Scientist: The site features a tryptophan on a helix of the target, a PH domain-containing protein from Micromonospora. Our starting point is an 82-residue minibinder.

Target: MWRRNFHPRLSAGPEGLILRGQWRTIRVPWSAVVRCDAGYHGITITCVDGSRVVAPAPQRSNLSRWLGRETRADVVAAYLERRAREHRRMSAGAPPRLPYEG

Starting binder: MSEAEIEAISAEFGKALMEEGGLSADEARILANAFRRHLKTKSVDEVLDELAEIFADGDDEMVSEDKAQNVISAIRSYARSQ

The predicted pose of the binder on its target:
């Protein structure tokens, strides 16, 4: 229900993820989210159509990642995956919605 | 590369980090241990490039810019000696 802001360009709302770019905003419905992986380039969101959307990391923590430590980005990615799984359970049988601009 | 070779290279890298990078023994040990772990799946050059890029890009909890540059210089010098 409540919006969570992880980065100026990344937040999670009731309907899904909101990724704000310089020229456009991409919205990823929770039903579109298959997996979220934190990496050196940010958080990669893999969607049901096979597409991937890259969100900026909430903090630059690449040294911690290289050292094998859990980073803020790892925590955020896990949270997003959990939220997508909860949405899928509550919406069983409904077709997934795809990412869109808006 | 054998486990013995990985251990020897990692110890040598840790020493270089202290002598040329200005890191404490504890800091060098932490980096050398992670370096050793990465060498199990990556080449020496790949791991050195990754680490140098990390220090060059910066980190929200990173040491001073001057210290980061010293570490980058030590990494590059070590890479040339390989």
């Amino acid at each position: 229900m409540w919006r969570r802001n992880f980065h100026p360009r990344l937040s999670a709302g009731p309907e899904g993820l909101i990724l704000r770019g310089q020229w456009r905003t991409i919205r990823v419905p929770w039903s579109a989210v298959v997996r979220c992986d934190a990496g050196y380039h940010g958080i990669t969101i893999t969607c049901v159509d096979g597409s991937r959307v890259v969100a900026p990391a909430p903090q630059r923590s690449n040294l911690s990642r290289w050292l094998g430590r859990e980073t803020r980005a790892d925590v955020v990615a896990a949270y997003l995956e959990r939220r997508a799984r909860e949405h899928r359970r509550m919406s069983a049988g409904a077709p997934p919605r795809l990412p869109y601009e808006g | 590369m054998s486990e013995a070779e990985i251990e020897a290279i990692s110890a040598e890298f840790g020493k270089a980090l202290m002598e040329e990078g200005g890191l404490s023994a504890d800091e060098a040990r932490i980096l050398a241990n992670a370096f050793r772990r990465h060498l199990k799946t990556k080449s020496v050059d790949e791991v050195l490039d990754e680490l140098a890029e990390i220090f060059a890009d910066g980190d929200d909890e990173m040491v001073s810019e001057d210290k980061a540059q010293n570490v980058i210089s030590a990494i590059r010098s070590y890479a040339r000696s390989q």

How do they meet?

Colleague: The binder's second and third helices surround target Leu63, Trp66 and Leu67, while the following loop lies along target Gln59 to Leu63. Every structure and outcome here is computed, not measured. Each round is compared with the reference, the best design so far.

Scientist: Is I30L/D60P predicted to bind worse?

Colleague: Yes, worse. In helix 2, Ile30 touches target Leu67, while the loop's Asp60 forms a salt bridge and backbone hydrogen bonds with target Arg60. Proline has neither the charge nor an amide hydrogen, which may matter, but the variant has no reliable pose to check.

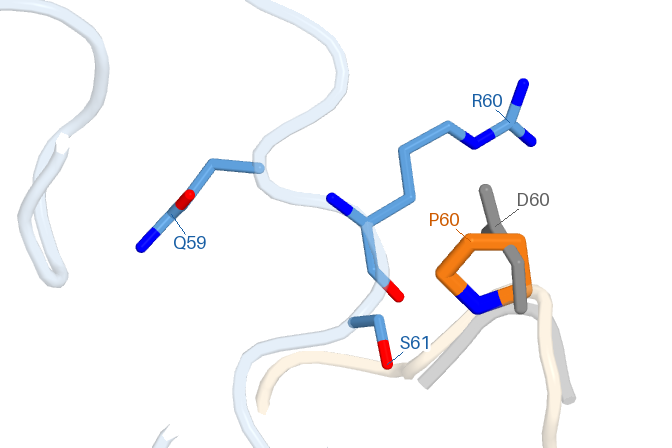
D60P near target Gln59, Arg60 and Ser61, with the old side chain gray, the new one orange and target residues blue. Only one of the repeated predictions is pictured each time, with dashes for its possible hydrogen bonds; the text counts only contacts that most of the models share.

Scientist: Is A34I expected to gain affinity?

Colleague: No, predicted affinity falls sharply. Ala34, in helix 2, nestles against target Trp66 and Leu67. A larger, branched side chain probably crowds them, though the variant's placement is uncertain.

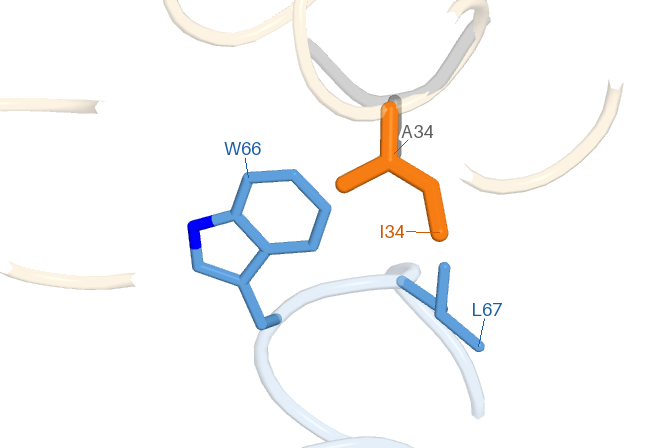
A34I overlaid on the reference pose, beside target Trp66 and Leu67.

Scientist: Would R37Y/L51K/D60N be a stronger or weaker candidate?

Colleague: Much weaker, by prediction. Arg37 in helix 2 hydrogen-bonds to the backbone of target Trp66 and Leu67, and Leu51 in helix 3 leans on Trp66. The edits replace that arginine, put a charge at a greasy contact and neutralize Asp60. With no dependable pose, their effects can't be separated.

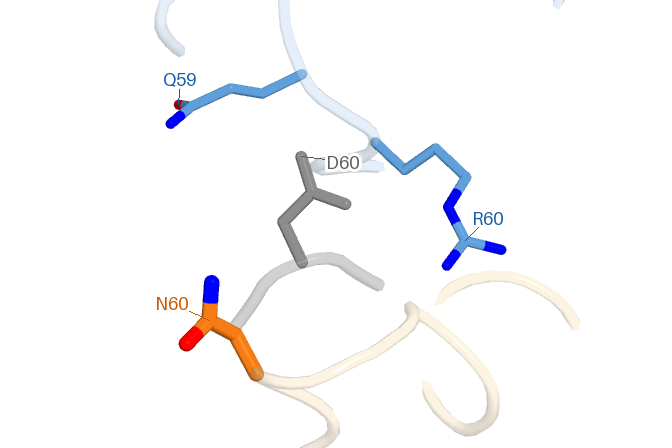
D60N overlaid on the reference pose, near target Gln59 and Arg60.

Scientist: Does V47P/L51R/I54L look set to bind worse?

Colleague: Yes, far worse in the prediction. These helix 3 positions all touch target Trp66, and Ile54 also meets target Asn62 and Leu63. Proline may distort the helix and arginine may spoil the hydrophobic face, but the modelled complex is too uncertain to tell.

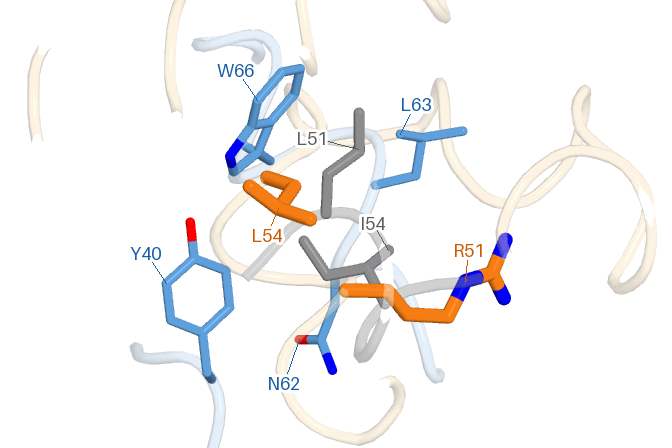
I54L and L51R overlaid on the reference pose, near target Asn62, Leu63 and Trp66.

Scientist: Should G58W raise affinity?

Colleague: No, computed affinity drops. Gly58, in the loop, only grazes target Arg60, and the tryptophan variant finds no convincing position. Perhaps the loop needs glycine's flexibility; the contacts don't explain it.

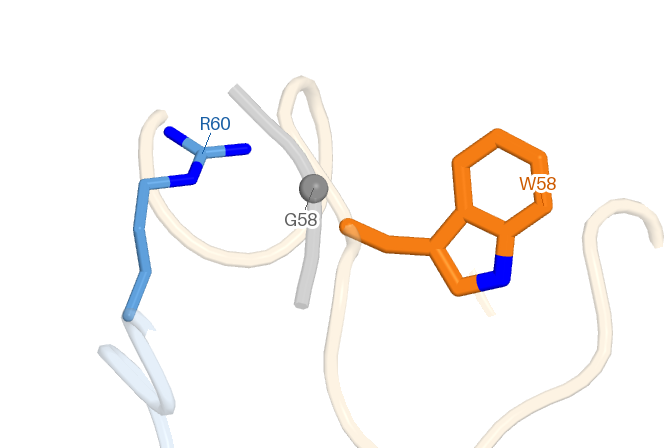
G58W beside target Arg60.

Scientist: Is H38R/I54V a stronger or weaker prospect?

Colleague: Weaker, the prediction says. His38, in helix 2, rests against target Trp66 and hydrogen-bonds to its backbone. Arginine may fit there less neatly, and valine shortens the reach of Ile54 toward the same tryptophan. The new contacts are unresolved.

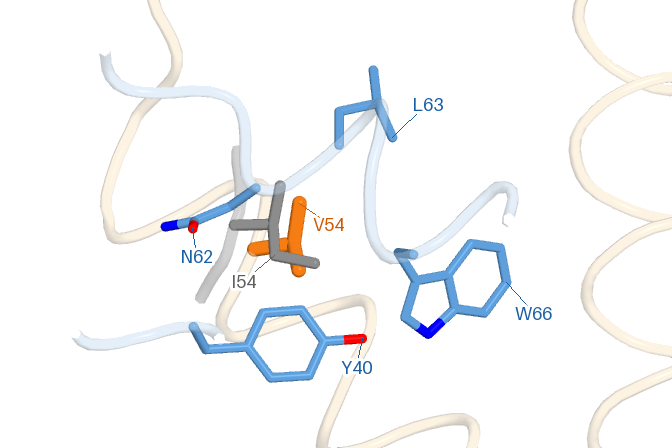
I54V near target Asn62, Leu63 and Trp66.

Scientist: Will H38K alone bind worse?

Colleague: Yes, it is predicted to, and its pose is unreliable. Lysine, like arginine, is long and charged. That suggests histidine's compact ring is better at both touching target Trp66 and bonding to its backbone.

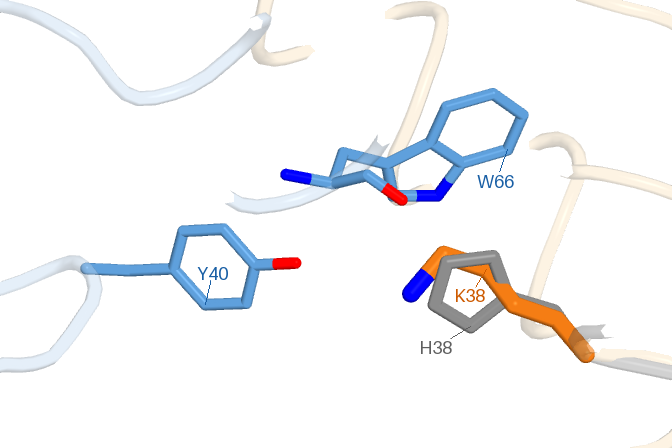
H38K overlaid on the reference pose, near target Tyr40 and Trp66.

Scientist: Does A34L/R37H improve modelled affinity?

Colleague: No, it reduces it greatly, leaving no trustworthy pose. Leucine could crowd target Trp66 and Leu67, as isoleucine may have, and histidine may be too short for the backbone bonds Arg37 makes to them.

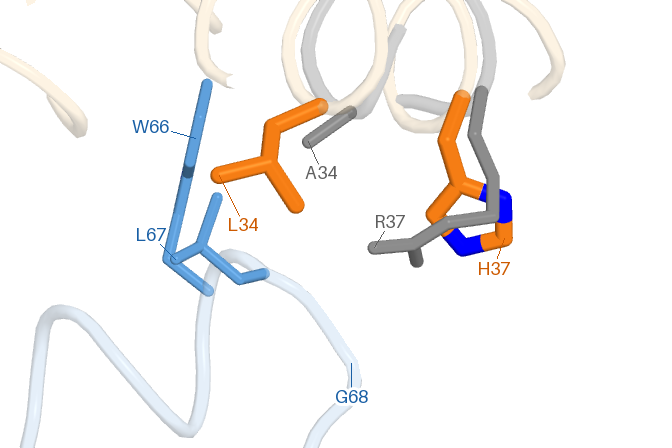
A34L and R37H overlaid on the reference pose, near target Trp66, Leu67 and Gly68.

Scientist: Would D26R/K67E make a stronger or weaker candidate?

Colleague: Far stronger, by prediction, and it becomes the reference. Neither Asp26 in helix 2 nor Lys67 in helix 4 had a lasting contact. Now Arg26 forms a salt bridge with target Glu81, hydrogen-bonds to the backbone of target Cys36 and lies against target Ala77 and Ala78. Glu67 pairs with target Arg82 and Arg83, despite the target's nearby Glu86.

The binder shifts, bringing its Ser24 and Glu27 against target Arg82, while Asp60 loses its backbone-to-backbone bond with target Arg60. Both charge reversals appear to complement this target helix, though their shares are unknown.

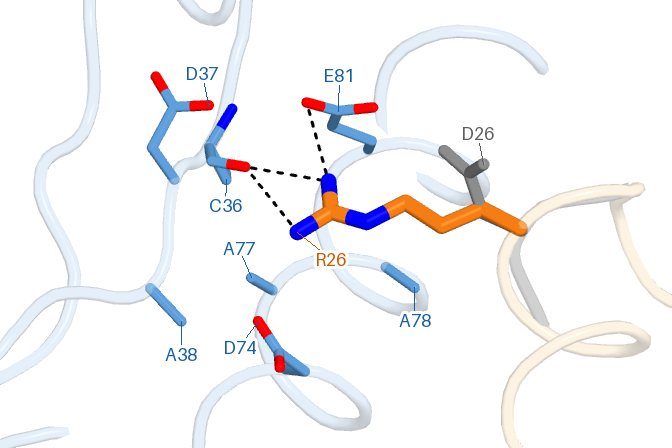
D26R near target Cys36, Ala77, Ala78 and Glu81, with the earlier binder overlaid on the variant's pose.

Scientist: Is A34K/M62Y expected to bind worse?

Colleague: Yes, worse in the model. Flexible Lys34 keeps alanine's contacts and bonds to the backbone of target Leu67, but Arg37 loses its own bond there. In the loop, Tyr62 keeps methionine's contact with target Val75 and adds target Tyr79, giving up target Leu63 and a backbone bond to target Arg82. Binder Glu67 also loses its bridge to Arg82, so the losses may outweigh the gains.

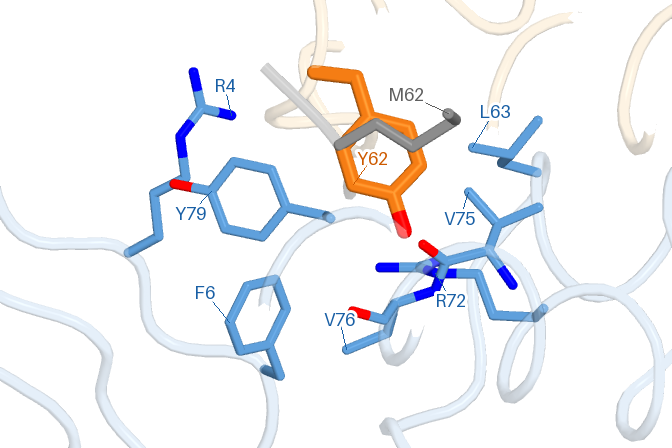
M62Y near target Leu63, Val75 and Tyr79.

Scientist: Is R26K/F35L/V63F a predicted gain in affinity?

Colleague: No, a loss. Lys26 still pairs with target Glu81 and touches target Ala78, but misses the Cys36 backbone and Ala77, perhaps for want of arginine's broad tip. Position 35 in helix 2 only brushes target Trp66 either way. In the loop, Phe63 trades a backbone bond to target Arg4 for contact with target Tyr79. No edit can be singled out.

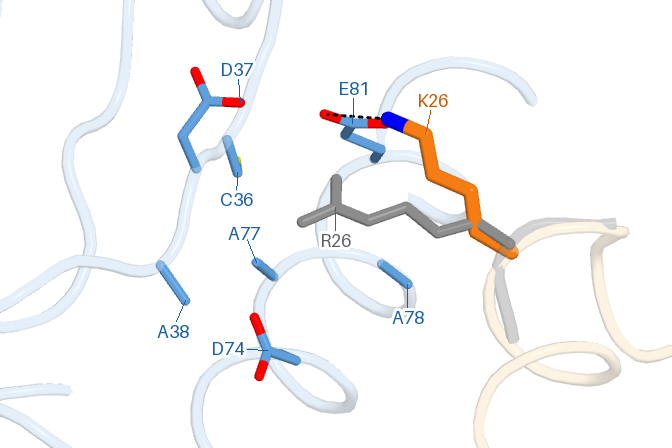
R26K near target Cys36, Ala77, Ala78 and Glu81.

Scientist: Does E50Q/E67K come out stronger or weaker?

Colleague: Weaker, as computed. In helix 3, Gln50 merely touches target Trp66, where glutamate made a hydrogen bond. Restoring Lys67 removes the bridges to target Arg82 and Arg83. The binder moves, and its Arg26 leaves target Cys36 and Ala77. This fits a need for acid at 67, though E50Q may contribute.

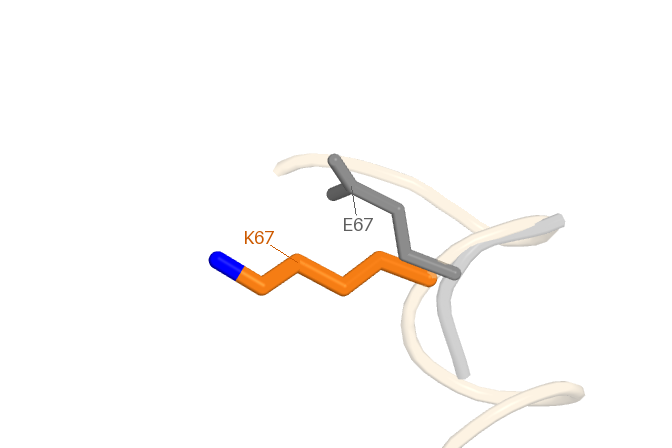
E67K with the earlier binder overlaid on the variant's pose, and no target residue near enough to draw.

Scientist: Is E27R going to bind worse?

Colleague: Yes, far worse, the model predicts. Glu27, in helix 2, touches target Ala78 and forms a salt bridge with target Arg82. Arginine makes no stable contact, probably because like charges repel. The binder shifts, regaining some of its starting contacts, while its Arg26 again leaves target Cys36 and Ala77.

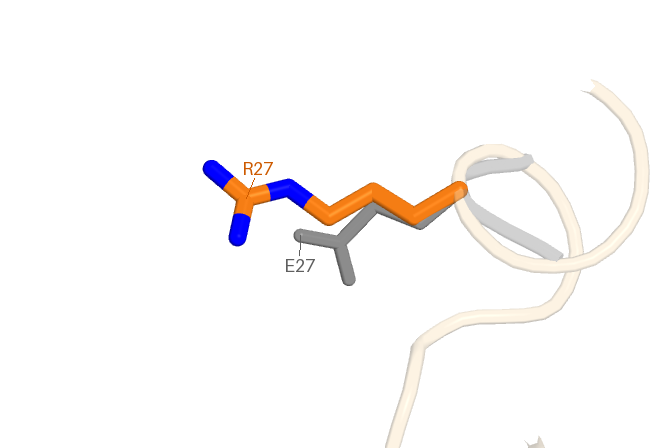
E27R with the earlier binder overlaid on the variant's pose, and no target residue near enough to draw.

Scientist: Is L31F an affinity gain?

Colleague: Yes, predicted affinity improves, and this is the new reference. Leu31, in helix 2, only skims target Leu63, Trp66 and Leu67. Phenylalanine sits against Leu63, Leu67 and target Val75, apparently filling hydrophobic space that leucine left open. Binder Asp59 gains a hydrogen bond to target Ser61, while binder Val63 loses its backbone bond to target Arg4.

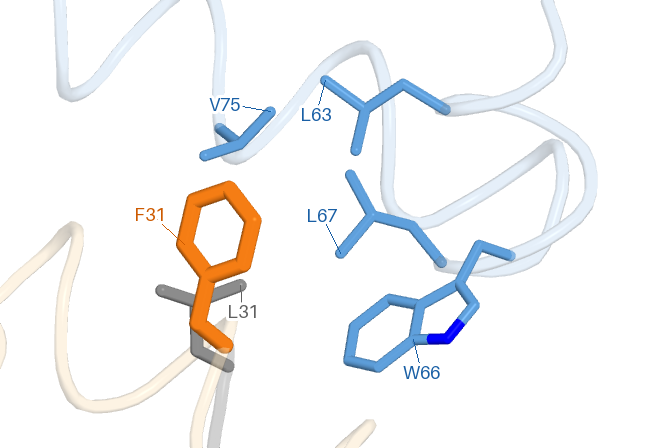
L31F among target Leu63, Trp66, Leu67 and Val75.

Scientist: Would E27I/F35L/D60N be stronger or weaker?

Colleague: Much weaker, by prediction, with no credible pose. In the reference, Phe35 and Asp60 make only glancing contacts, whereas Glu27 lies against target Ala78 and Tyr79 and pairs with target Arg82. Losing that acid is the likeliest cause, in keeping with E27R, but it isn't isolated here.

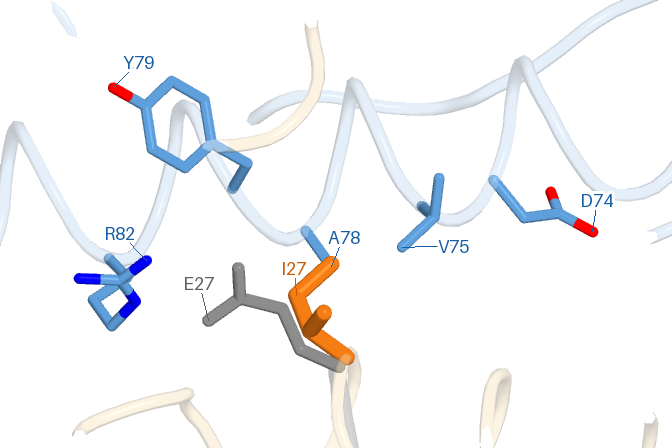
E27I overlaid on the reference pose, near target Ala78, Tyr79 and Arg82.

Scientist: Should I30V/F31M/V47L bind worse?

Colleague: Yes, predicted binding is far worse. Met31 keeps target Leu63 but loses target Leu67 and Val75. Val30 stays on Val75 and exchanges target Asp74 for Glu70, while Leu47 hardly reaches target Trp66, which valine contacted. All are hydrophobic swaps, so shape seems to matter as well as greasiness.

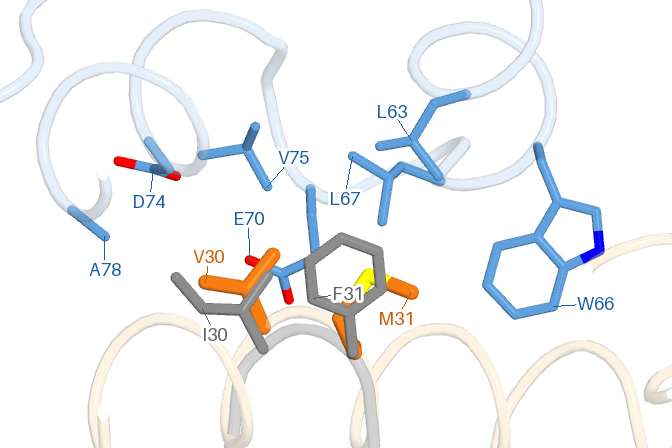
I30V and F31M near target Leu63, Leu67, Glu70, Asp74 and Val75.

Scientist: Does E61G/M62I/V63Y increase affinity?

Colleague: Yes, computed affinity rises, and these loop edits are kept. Glu61 had no consistent partner, but Gly61 bonds through its backbone to target Arg72. Ile62 retains methionine's contacts with target Val76 and Tyr79, and trades target Leu10 and Ser11 for Phe6, Arg72 and Val75. Tyr63 keeps valine's contact with Tyr79 and adds Val75. Both Ile62 and Tyr63 make backbone bonds to target Arg4.

Helix 2 also gains contact with target Glu70, though binder Asp59 loses some hydrogen bonds. Glycine may let the loop settle more closely, but the credit belongs to the set.

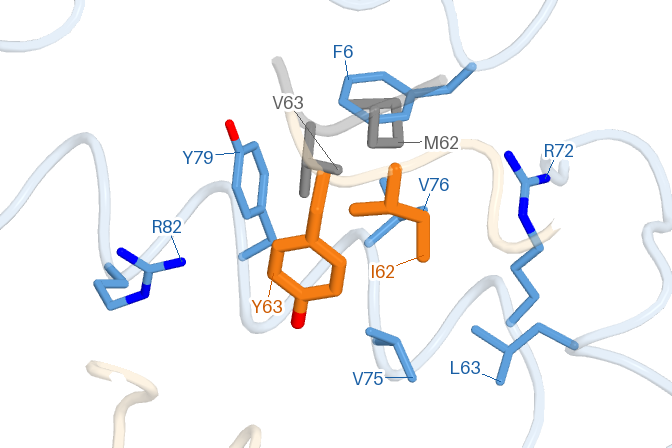
M62I and V63Y near target Phe6, Arg72, Val75, Val76 and Tyr79.

Scientist: Which design is best overall?

Colleague: That one, carrying D26R/L31F/E61G/M62I/V63Y/K67E. It is predicted to bind far better than the start, with a confidently modelled interface.

Final binder: MSEAEIEAISAEFGKALMEEGGLSAREARIFANAFRRHLKTKSVDEVLDELAEIFADGDDGIYSEDEAQNVISAIRSYARSQ

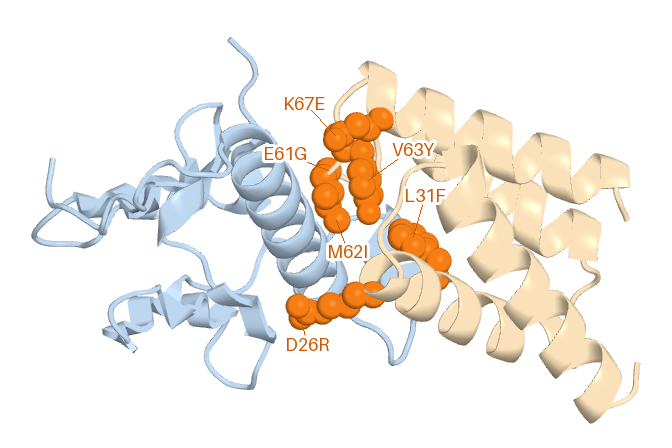
The final complex, with the target pale blue, the binder pale orange and side chains differing from the start as orange spheres.

Scientist: So what does this target want from a binder?

Colleague: The predictions favor a close hydrophobic fit flanked by matching charges. Around target Trp66 and Leu67, they favor small Ala34, His38 and Arg37 for backbone hydrogen bonds, and nonpolar Val47, Leu51 and Ile54. Aromatic Phe31 spans target Leu63, Leu67 and Val75, with Ile30 alongside. Arg26 suits target Glu81, and acidic Glu27 and Glu67 suit the target's Arg82 and Arg83 patch. In the loop, Gly61, Ile62 and Tyr63 together offer backbone bonds and cover target Val75 and Tyr79.

The predictions disfavor a positive charge at binder position 27, branched bulk at 34, lysine at 38 and tryptophan at 58. Less certainly, since they came with other edits, they also argue against lysine at 67 and against charge or proline on the hydrophobic face of helix 3.